The starting design is a nanobody directed at a DUF3788 family protein from Lachnospiraceae.

Target sequence: MAKSIYLEKAMLSDELTLAVEVSGYKQQWDEIIRYLAETYVDFSQEWKYYGKAWGWTLMLKSKSKTLCYITPAQEYFQVSVIFNDKGRALAAAYDLPETVLQAVEASKSNPKNIPYDFDIRTNTDTDIAKRLIEIRSKT

Starting nanobody, numbered sequentially along the chain: QVQLQESGGGLVQAGGSLRLSCAASGSVSGISAMGWYRQAPGKQREFVAISLGGRLIYAGSVKGRFTISRDNAKNTVYLQMNSLEPEDTAVYYCNVYKAGTHYWGQGTQVTVSA

Predicted structure:
Amino acid sequence: MAKSIYLEKAMLSDELTLAVEVSGYKQQWDEIIRYLAETYVDFSQEWKYYGKAWGWTLMLKSKSKTLCYITPAQEYFQVSVIFNDKGRALAAAYDLPETVLQAVEASKSNPKNIPYDFDIRTNTDTDIAKRLIEIRSKT
Amino acid sequence: QVQLQESGGGLVQAGGSLRLSCAASGSVSGISAMGWYRQAPGKQREFVAISLGGRLIYAGSVKGRFTISRDNAKNTVYLQMNSLEPEDTAVYYCNVYKAGTHYWGQGTQVTVSA
Repeated sequence: MAKSIYLEKAMLSDELTLAVEVSGYKQQWDEIIRYLAETYVDFSQEWKYYGKAWGWTLMLKSKSKTLCYITPAQEYFQVSVIFNDKGRALAAAYDLPETVLQAVEASKSNPKNIPYDFDIRTNTDTDIAKRLIEIRSKT
Repeated sequence: QVQLQESGGGLVQAGGSLRLSCAASGSVSGISAMGWYRQAPGKQREFVAISLGGRLIYAGSVKGRFTISRDNAKNTVYLQMNSLEPEDTAVYYCNVYKAGTHYWGQGTQVTVSA
């Protein structure tokens, strides 16, 4: 599970939004949000707090389906996606880096799937994240 | 509804230091963040530093040289600027962020000569 740098329960959503606005990764963050909003029906976003250990993360949904979580870190952010067996099989048909394909396969844990946490540091990472989210959306 | 009073700008030689201050008055309850932006001639205003919920955030170009601090009792934010370079020349604007809205001071000129 991705760990946020924003651990204080008392933070407000506009404070979290400002933190992204002044970050070095605002462009990549906004690109993912724009892509999802343009691509998926009834797109919504909500900041969620997962306790002092994990902090604040942004939950991104299409209707009732959670597409991903995006979690701020110090100088990057993470996109977290949960894959089922169909998603892992579908990922093999995508042109993804071998390290990403291995990590998607490793997201299977007995008896439950675990989130794959993918770092976003560059525009290339943003493109990969869009593919991971597309696989999730189809499965 | 937030009024901002800036001070501390001026002319300084490269390598020198300046300390900016900005006091907020008026509707000061519920201020989420206080900080500094700057605008050089012909450029867009850019982020410099912010104090947000006890967290200090800096633009990469000033990290390690500038230090932001905040006195909550006085609703005042400070910017200690060390190792100044000519590229730091700009109008520096105090900023308060409250309820999703940015409030701006009138700006104070900082000029760093070679």

The structures and binding effects described here come from computation, and none is an experimental result.

The nanobody sits against a target helix and nearby loops. Its CDR2 residues Ile50, Leu52 and Ile57, with framework Phe47, cover target Glu15, Leu18, Ala19 and Val22, while Arg55 rests on target Tyr6. In CDR1, Ser32 hydrogen-bonds to target Glu15. In CDR3, Tyr97 lies against target Asp14 and Leu18, Tyr97 and Gly100 hydrogen-bond to Asp14, and His102 to target Glu21. Framework Lys63 forms a salt bridge with target Glu75. Each candidate is made from, and compared with, the best design so far, called the parent. All substitutions are in the nanobody.

The first candidate combines L52W and R55K in CDR2, and its predicted affinity falls sharply. Leu52 lies against target Glu15, Leu18 and Ala19 in the parent, but the candidate has no reliable placement. Tryptophan may be too bulky there, although its effect cannot be separated from that of the lysine.

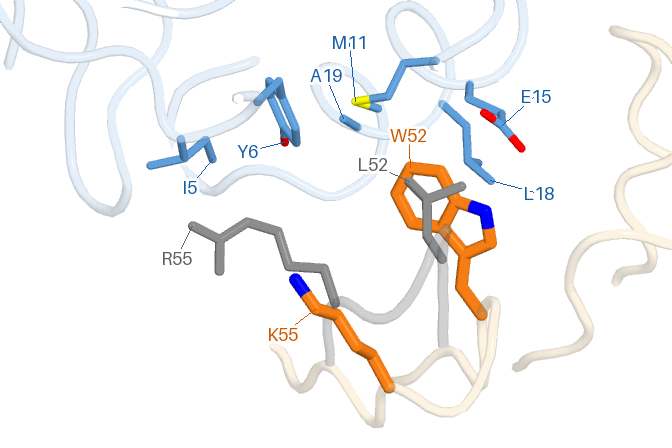
L52W and R55K beside target Tyr6, Glu15, Leu18 and Ala19, with old side chains gray, new ones orange and target residues blue. Dashes in these pictures mark polar contacts in a single prediction; the text goes by what most predictions agree on, which may be fewer bonds.

R55Y alone is predicted to boost binding greatly. Where arginine rests only on target Tyr6, tyrosine also contacts Glu8 and Met11 and hydrogen-bonds to the backbone of Leu7 and Glu8. A ring tipped with a hydroxyl appears to suit this loop, supplying both a flat surface and a polar anchor. Nanobody Ile57 also gains contact with target Ala19, while the hydrogen bonds from Tyr97 and His102 are lost. This candidate becomes the parent.

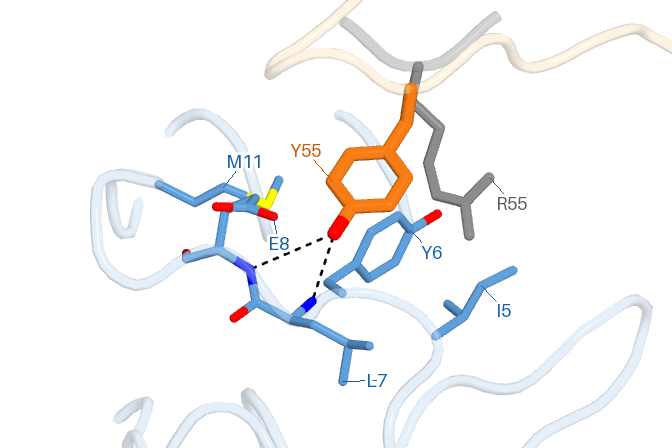
R55Y with target Tyr6, Leu7, Glu8 and Met11.

With I50A in CDR2, the nanobody is less likely to bind, by the model. Isoleucine meets target Leu18, whereas alanine makes no consistent contact, probably because it is too short to reach this hydrophobic surface.

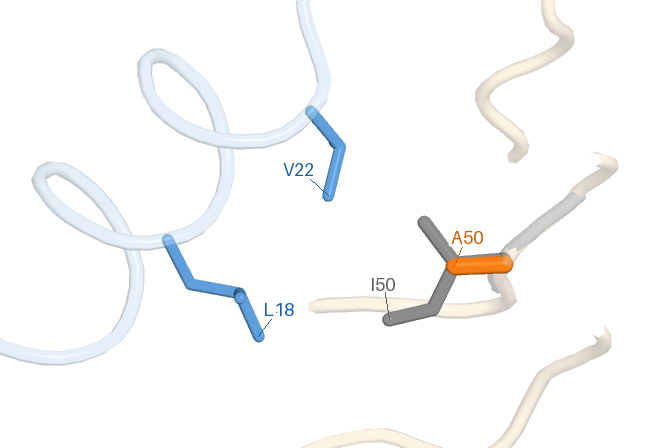
I50A with target Leu18 and Val22.

I57G is predicted to destabilize the complex severely. It removes the side chain that covers target Ala19 and Val22, and no dependable binding position emerges. Lost hydrophobic contact and a more flexible backbone could both contribute.

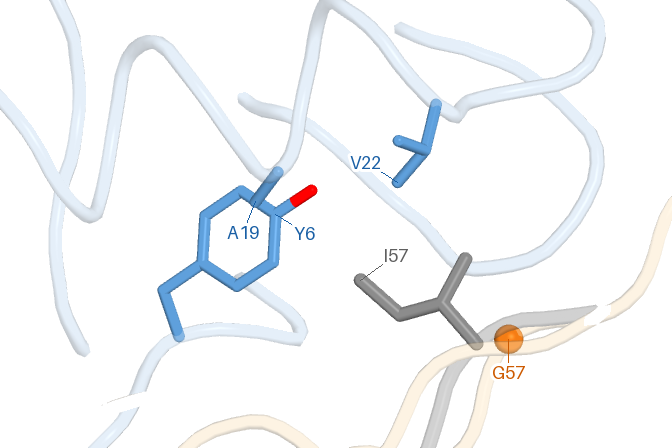
I57G with target Tyr6, Ala19 and Val22.

Together, Y55F and Y97W are predicted to diminish binding substantially. Without the hydroxyl, nanobody Phe55 keeps only target Tyr6, giving up the backbone hydrogen bonds and the contacts with Glu8 and Met11. Trp97 still covers target Asp14 and Leu18. Hydrogen bonds from nanobody Gly100 and His102 return, but Ile57 leaves target Ala19. The contacts point to the missing hydroxyl, though neither substitution is isolated.

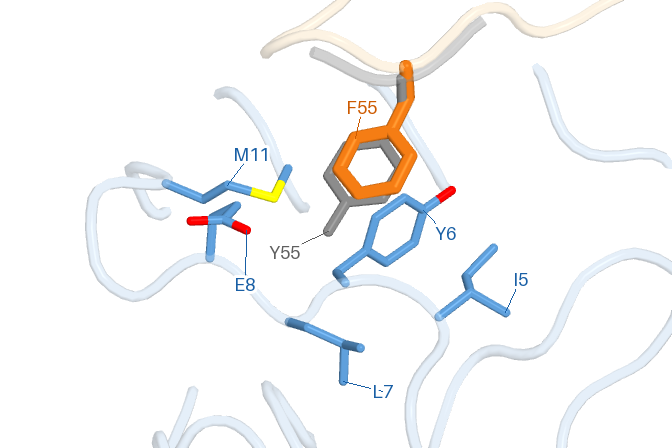
Y55F with target Tyr6, Leu7, Glu8 and Met11.

The pairing of A33L in CDR1 with I57Y makes binding far less likely, by the model. In the parent, Ala33 only grazes target Leu18 and Ile57 fits against target Ala19 and Val22. The candidate cannot be placed with confidence, and either larger side chain might crowd the helix.

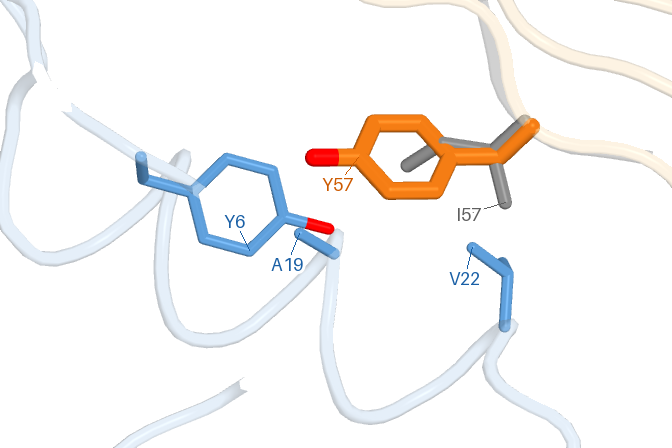
I57Y, overlaid on the parent's pose, with target Tyr6, Ala19 and Val22.

Predicted affinity falls steeply with I50V and Y55M. The shorter Val50 loses target Leu18 and just brushes Val22. Met55 contacts target Ile5 and Tyr6, but lacks tyrosine's hydrogen bonds and its hold on Glu8 and Met11. Nanobody Ile57 also loses target Ala19, and although Gly100 regains its bond to target Asp14, that appears insufficient to compensate.

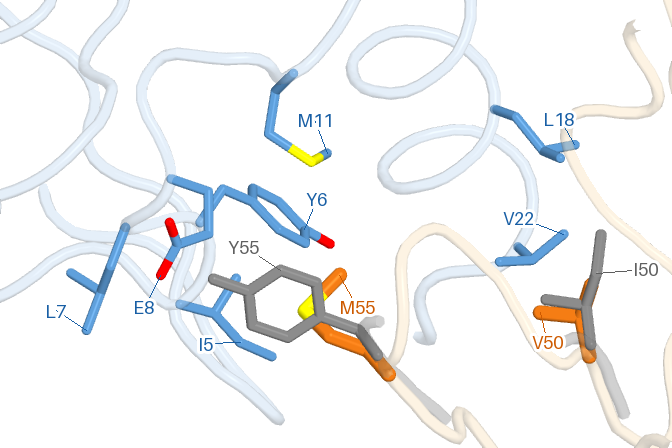
Y55M and I50V with target Ile5, Tyr6, Glu8, Met11, Leu18 and Val22.

Y97R in CDR3 is predicted to destabilize the complex markedly. Tyrosine spans target Asp14 and Leu18, while arginine retains only Leu18 and forms no salt bridge with the aspartate. A broad ring seems to serve this surface better than a flexible, charged chain.

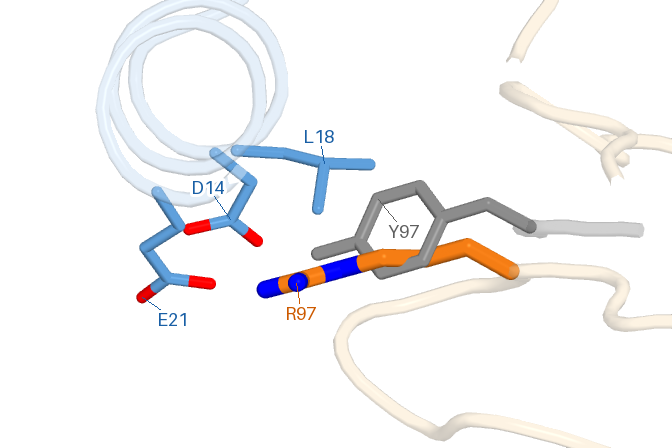
Y97R with target Asp14, Leu18 and Glu21.

The candidate carrying A33Y is much less likely to bind, by the model. Tyrosine makes fuller contact with target Leu18 than alanine does, and nanobody Leu52 reaches target Met11. However, nanobody Ile50 loses Leu18, and Ser32 no longer lies against target Glu15. The ring apparently makes room for itself by displacing its neighbors.

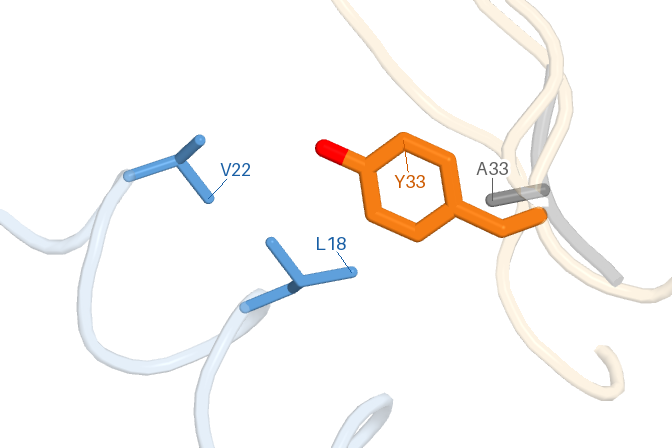
A33Y with target Leu18 and Val22.

For A33F, predicted affinity also falls sharply. Alanine's light touch on target Leu18 gives way to a complex with no well-defined arrangement. Since rings with and without a hydroxyl both fare badly here, size is the likely cause.

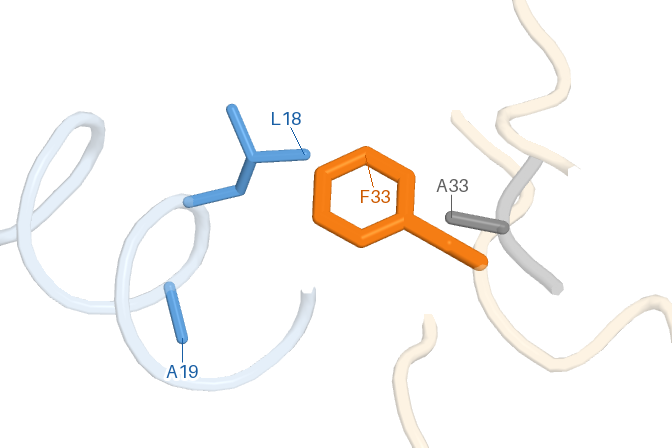
A33F with target Leu18 and Ala19.

S32R and G54P together are predicted to stabilize the complex. Arg32 replaces serine's hydrogen bond to target Glu15 with a salt bridge, matching a positive charge to an acidic patch. Pro54 rests on target Glu8, where glycine makes no lasting contact, and may also stiffen CDR2. The share due to each is unknown, and both pass into the new parent.

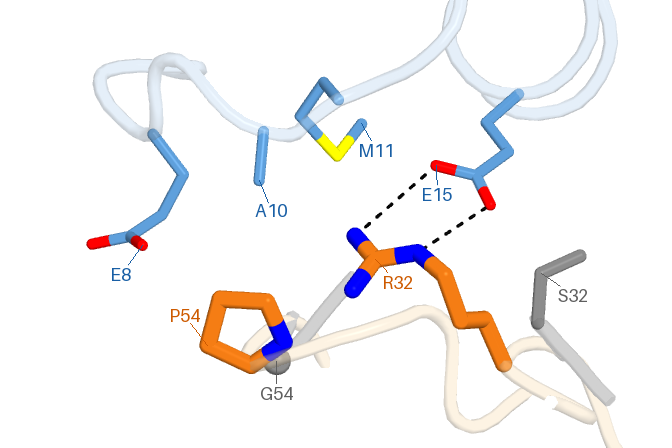
S32R and G54P with target Glu8, Met11 and Glu15.

Combining Y97R with H102Y in CDR3 is predicted to diminish binding greatly. In this parent, Tyr97 both lies against and hydrogen-bonds to target Asp14, and arginine again keeps only target Leu18. Tyr102, like the histidine it replaces, hardly reaches Leu18 and adds no evident compensation.

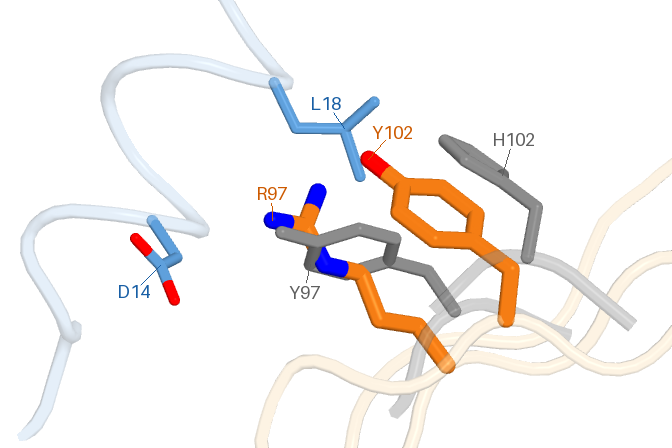
Y97R and H102Y with target Asp14 and Leu18.

The reversion Y55R is predicted to destabilize the complex strongly. Arginine stays on target Tyr6 and hydrogen-bonds to the backbone of Ile5, but gives up Leu7, Glu8 and Met11. A hydrogen bond elsewhere on the loop apparently cannot replace tyrosine's broader fit.

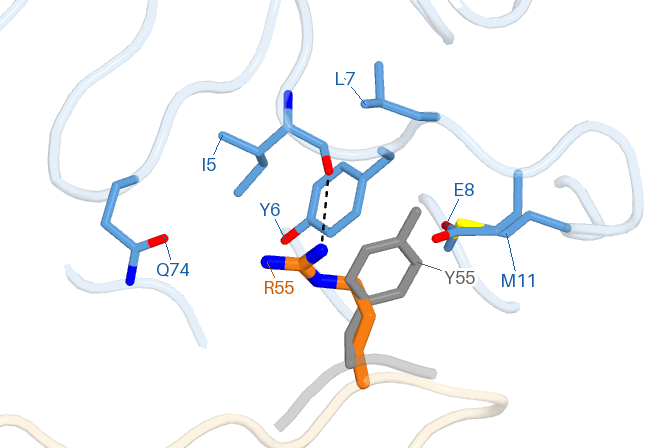
Y55R with target Ile5, Tyr6, Leu7, Glu8 and Met11.

With I50L and Y97F, predicted affinity rises. Leu50 keeps the contact with target Leu18, and Phe97 covers target Asp14 and Leu18 without tyrosine's hydrogen bond. Nanobody Gly100 now bonds to Asp14 through its backbone, while Leu52 loses target Ala19. The hydroxyl at position 97 thus seems dispensable, but the contacts do not clearly explain the gain or assign it to either substitution. Both are carried forward.

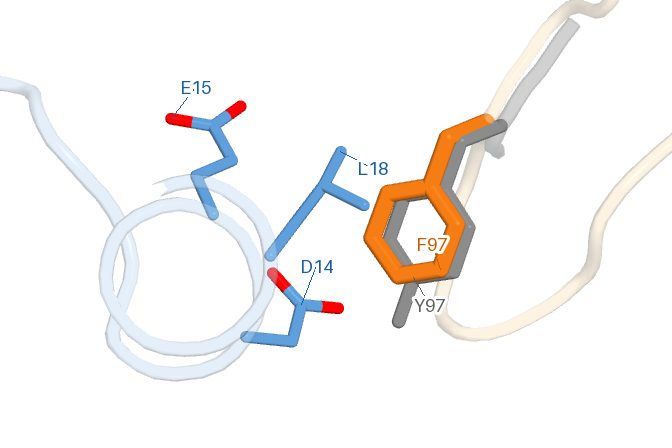
Y97F with target Asp14, Glu15 and Leu18.

A candidate with R32N and Y55R is less likely to bind, by the model. In this parent, Arg32 forms salt bridges with both target Glu8 and Glu15, whereas neutral asparagine offers only a hydrogen bond and contact with Glu15. Arg55 again settles on target Ile5 and Tyr6, away from Glu8 and Met11. Either loss could contribute.

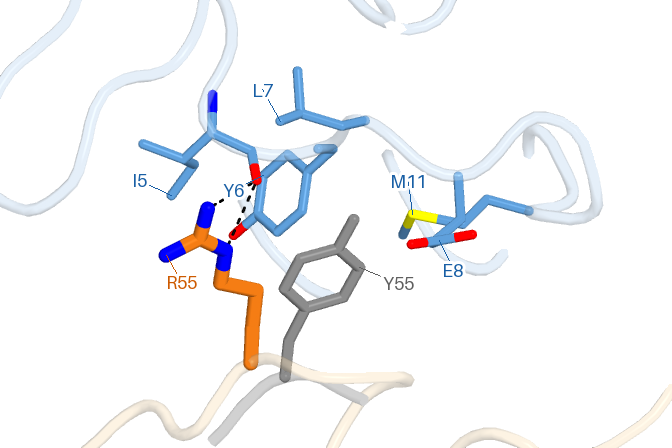
Y55R with target Ile5, Tyr6, Leu7, Glu8 and Met11.

R32M with I57Q is predicted to diminish binding. Met32 lies against target Met11 and Glu15 but cannot form salt bridges. Gln57 keeps target Val22 and hydrogen-bonds to target Tyr6 and Gln74, yet loses Ala19, and nanobody Pro54 leaves target Glu8. The new interactions seem not to repay the lost charge pairing and packing.

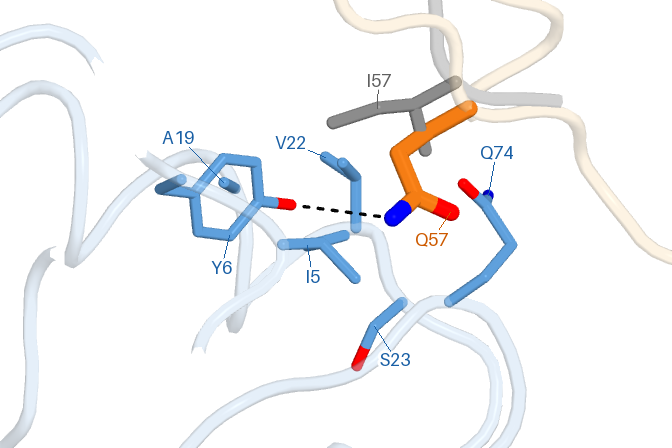
I57Q with target Tyr6, Ala19, Val22 and Gln74.

Y55H leaves predicted affinity essentially unchanged. Histidine preserves the contacts with target Tyr6, Glu8 and Met11 and hydrogen-bonds to Glu8, though not to Leu7. A smaller polar ring can apparently do much the same job, and the parent retains Tyr55.

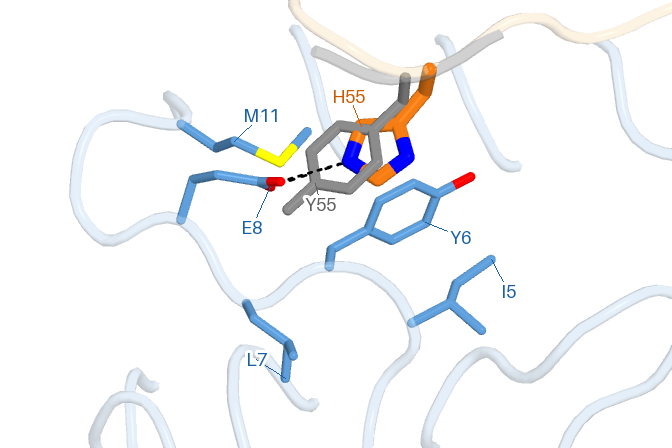
Y55H with target Tyr6, Leu7, Glu8 and Met11.

The best design overall carries S32R, I50L, G54P, R55Y and Y97F. Its interface is modelled with confidence, and it is predicted to bind far better than the starting nanobody.

Final sequence: QVQLQESGGGLVQAGGSLRLSCAASGSVSGIRAMGWYRQAPGKQREFVALSLGPYLIYAGSVKGRFTISRDNAKNTVYLQMNSLEPEDTAVYYCNVFKAGTHYWGQGTQVTVSA

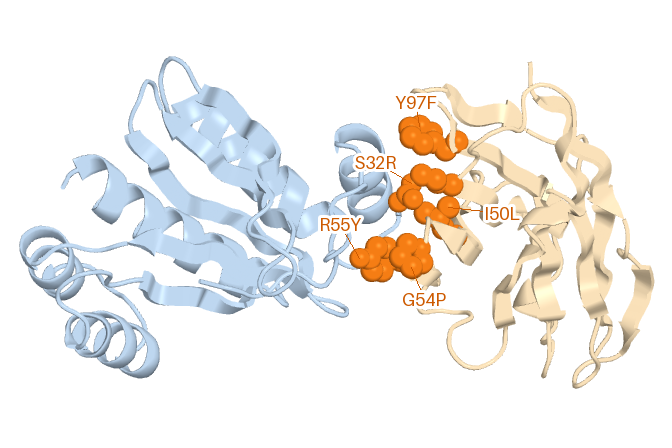
The whole final complex, with the target pale blue, the nanobody pale orange and the side chains that differ from the start as orange spheres.

For this target, the predictions favor a ring that can hydrogen-bond at nanobody position 55, tyrosine or histidine, set against target Tyr6, Glu8 and Met11. Along the helix they favor medium-sized hydrophobic side chains: leucine or isoleucine at 50 for target Leu18, leucine at 52 for Met11 and Glu15, and isoleucine at 57 for Ala19 and Val22. Position 97 suits phenylalanine or tyrosine over target Asp14 and Leu18. Arginine at 32, paired with target Glu8 and Glu15, and proline at 54 are favored as a combination. Nanobody Phe47, Lys63 and Gly100 complete the interface at target Val22, Glu75 and Asp14, though they were never varied. The predictions argue against bulky rings at 33, against cutting back the side chains at 50 and 57, and against arginine at 55 or 97, despite the acidic target residues nearby.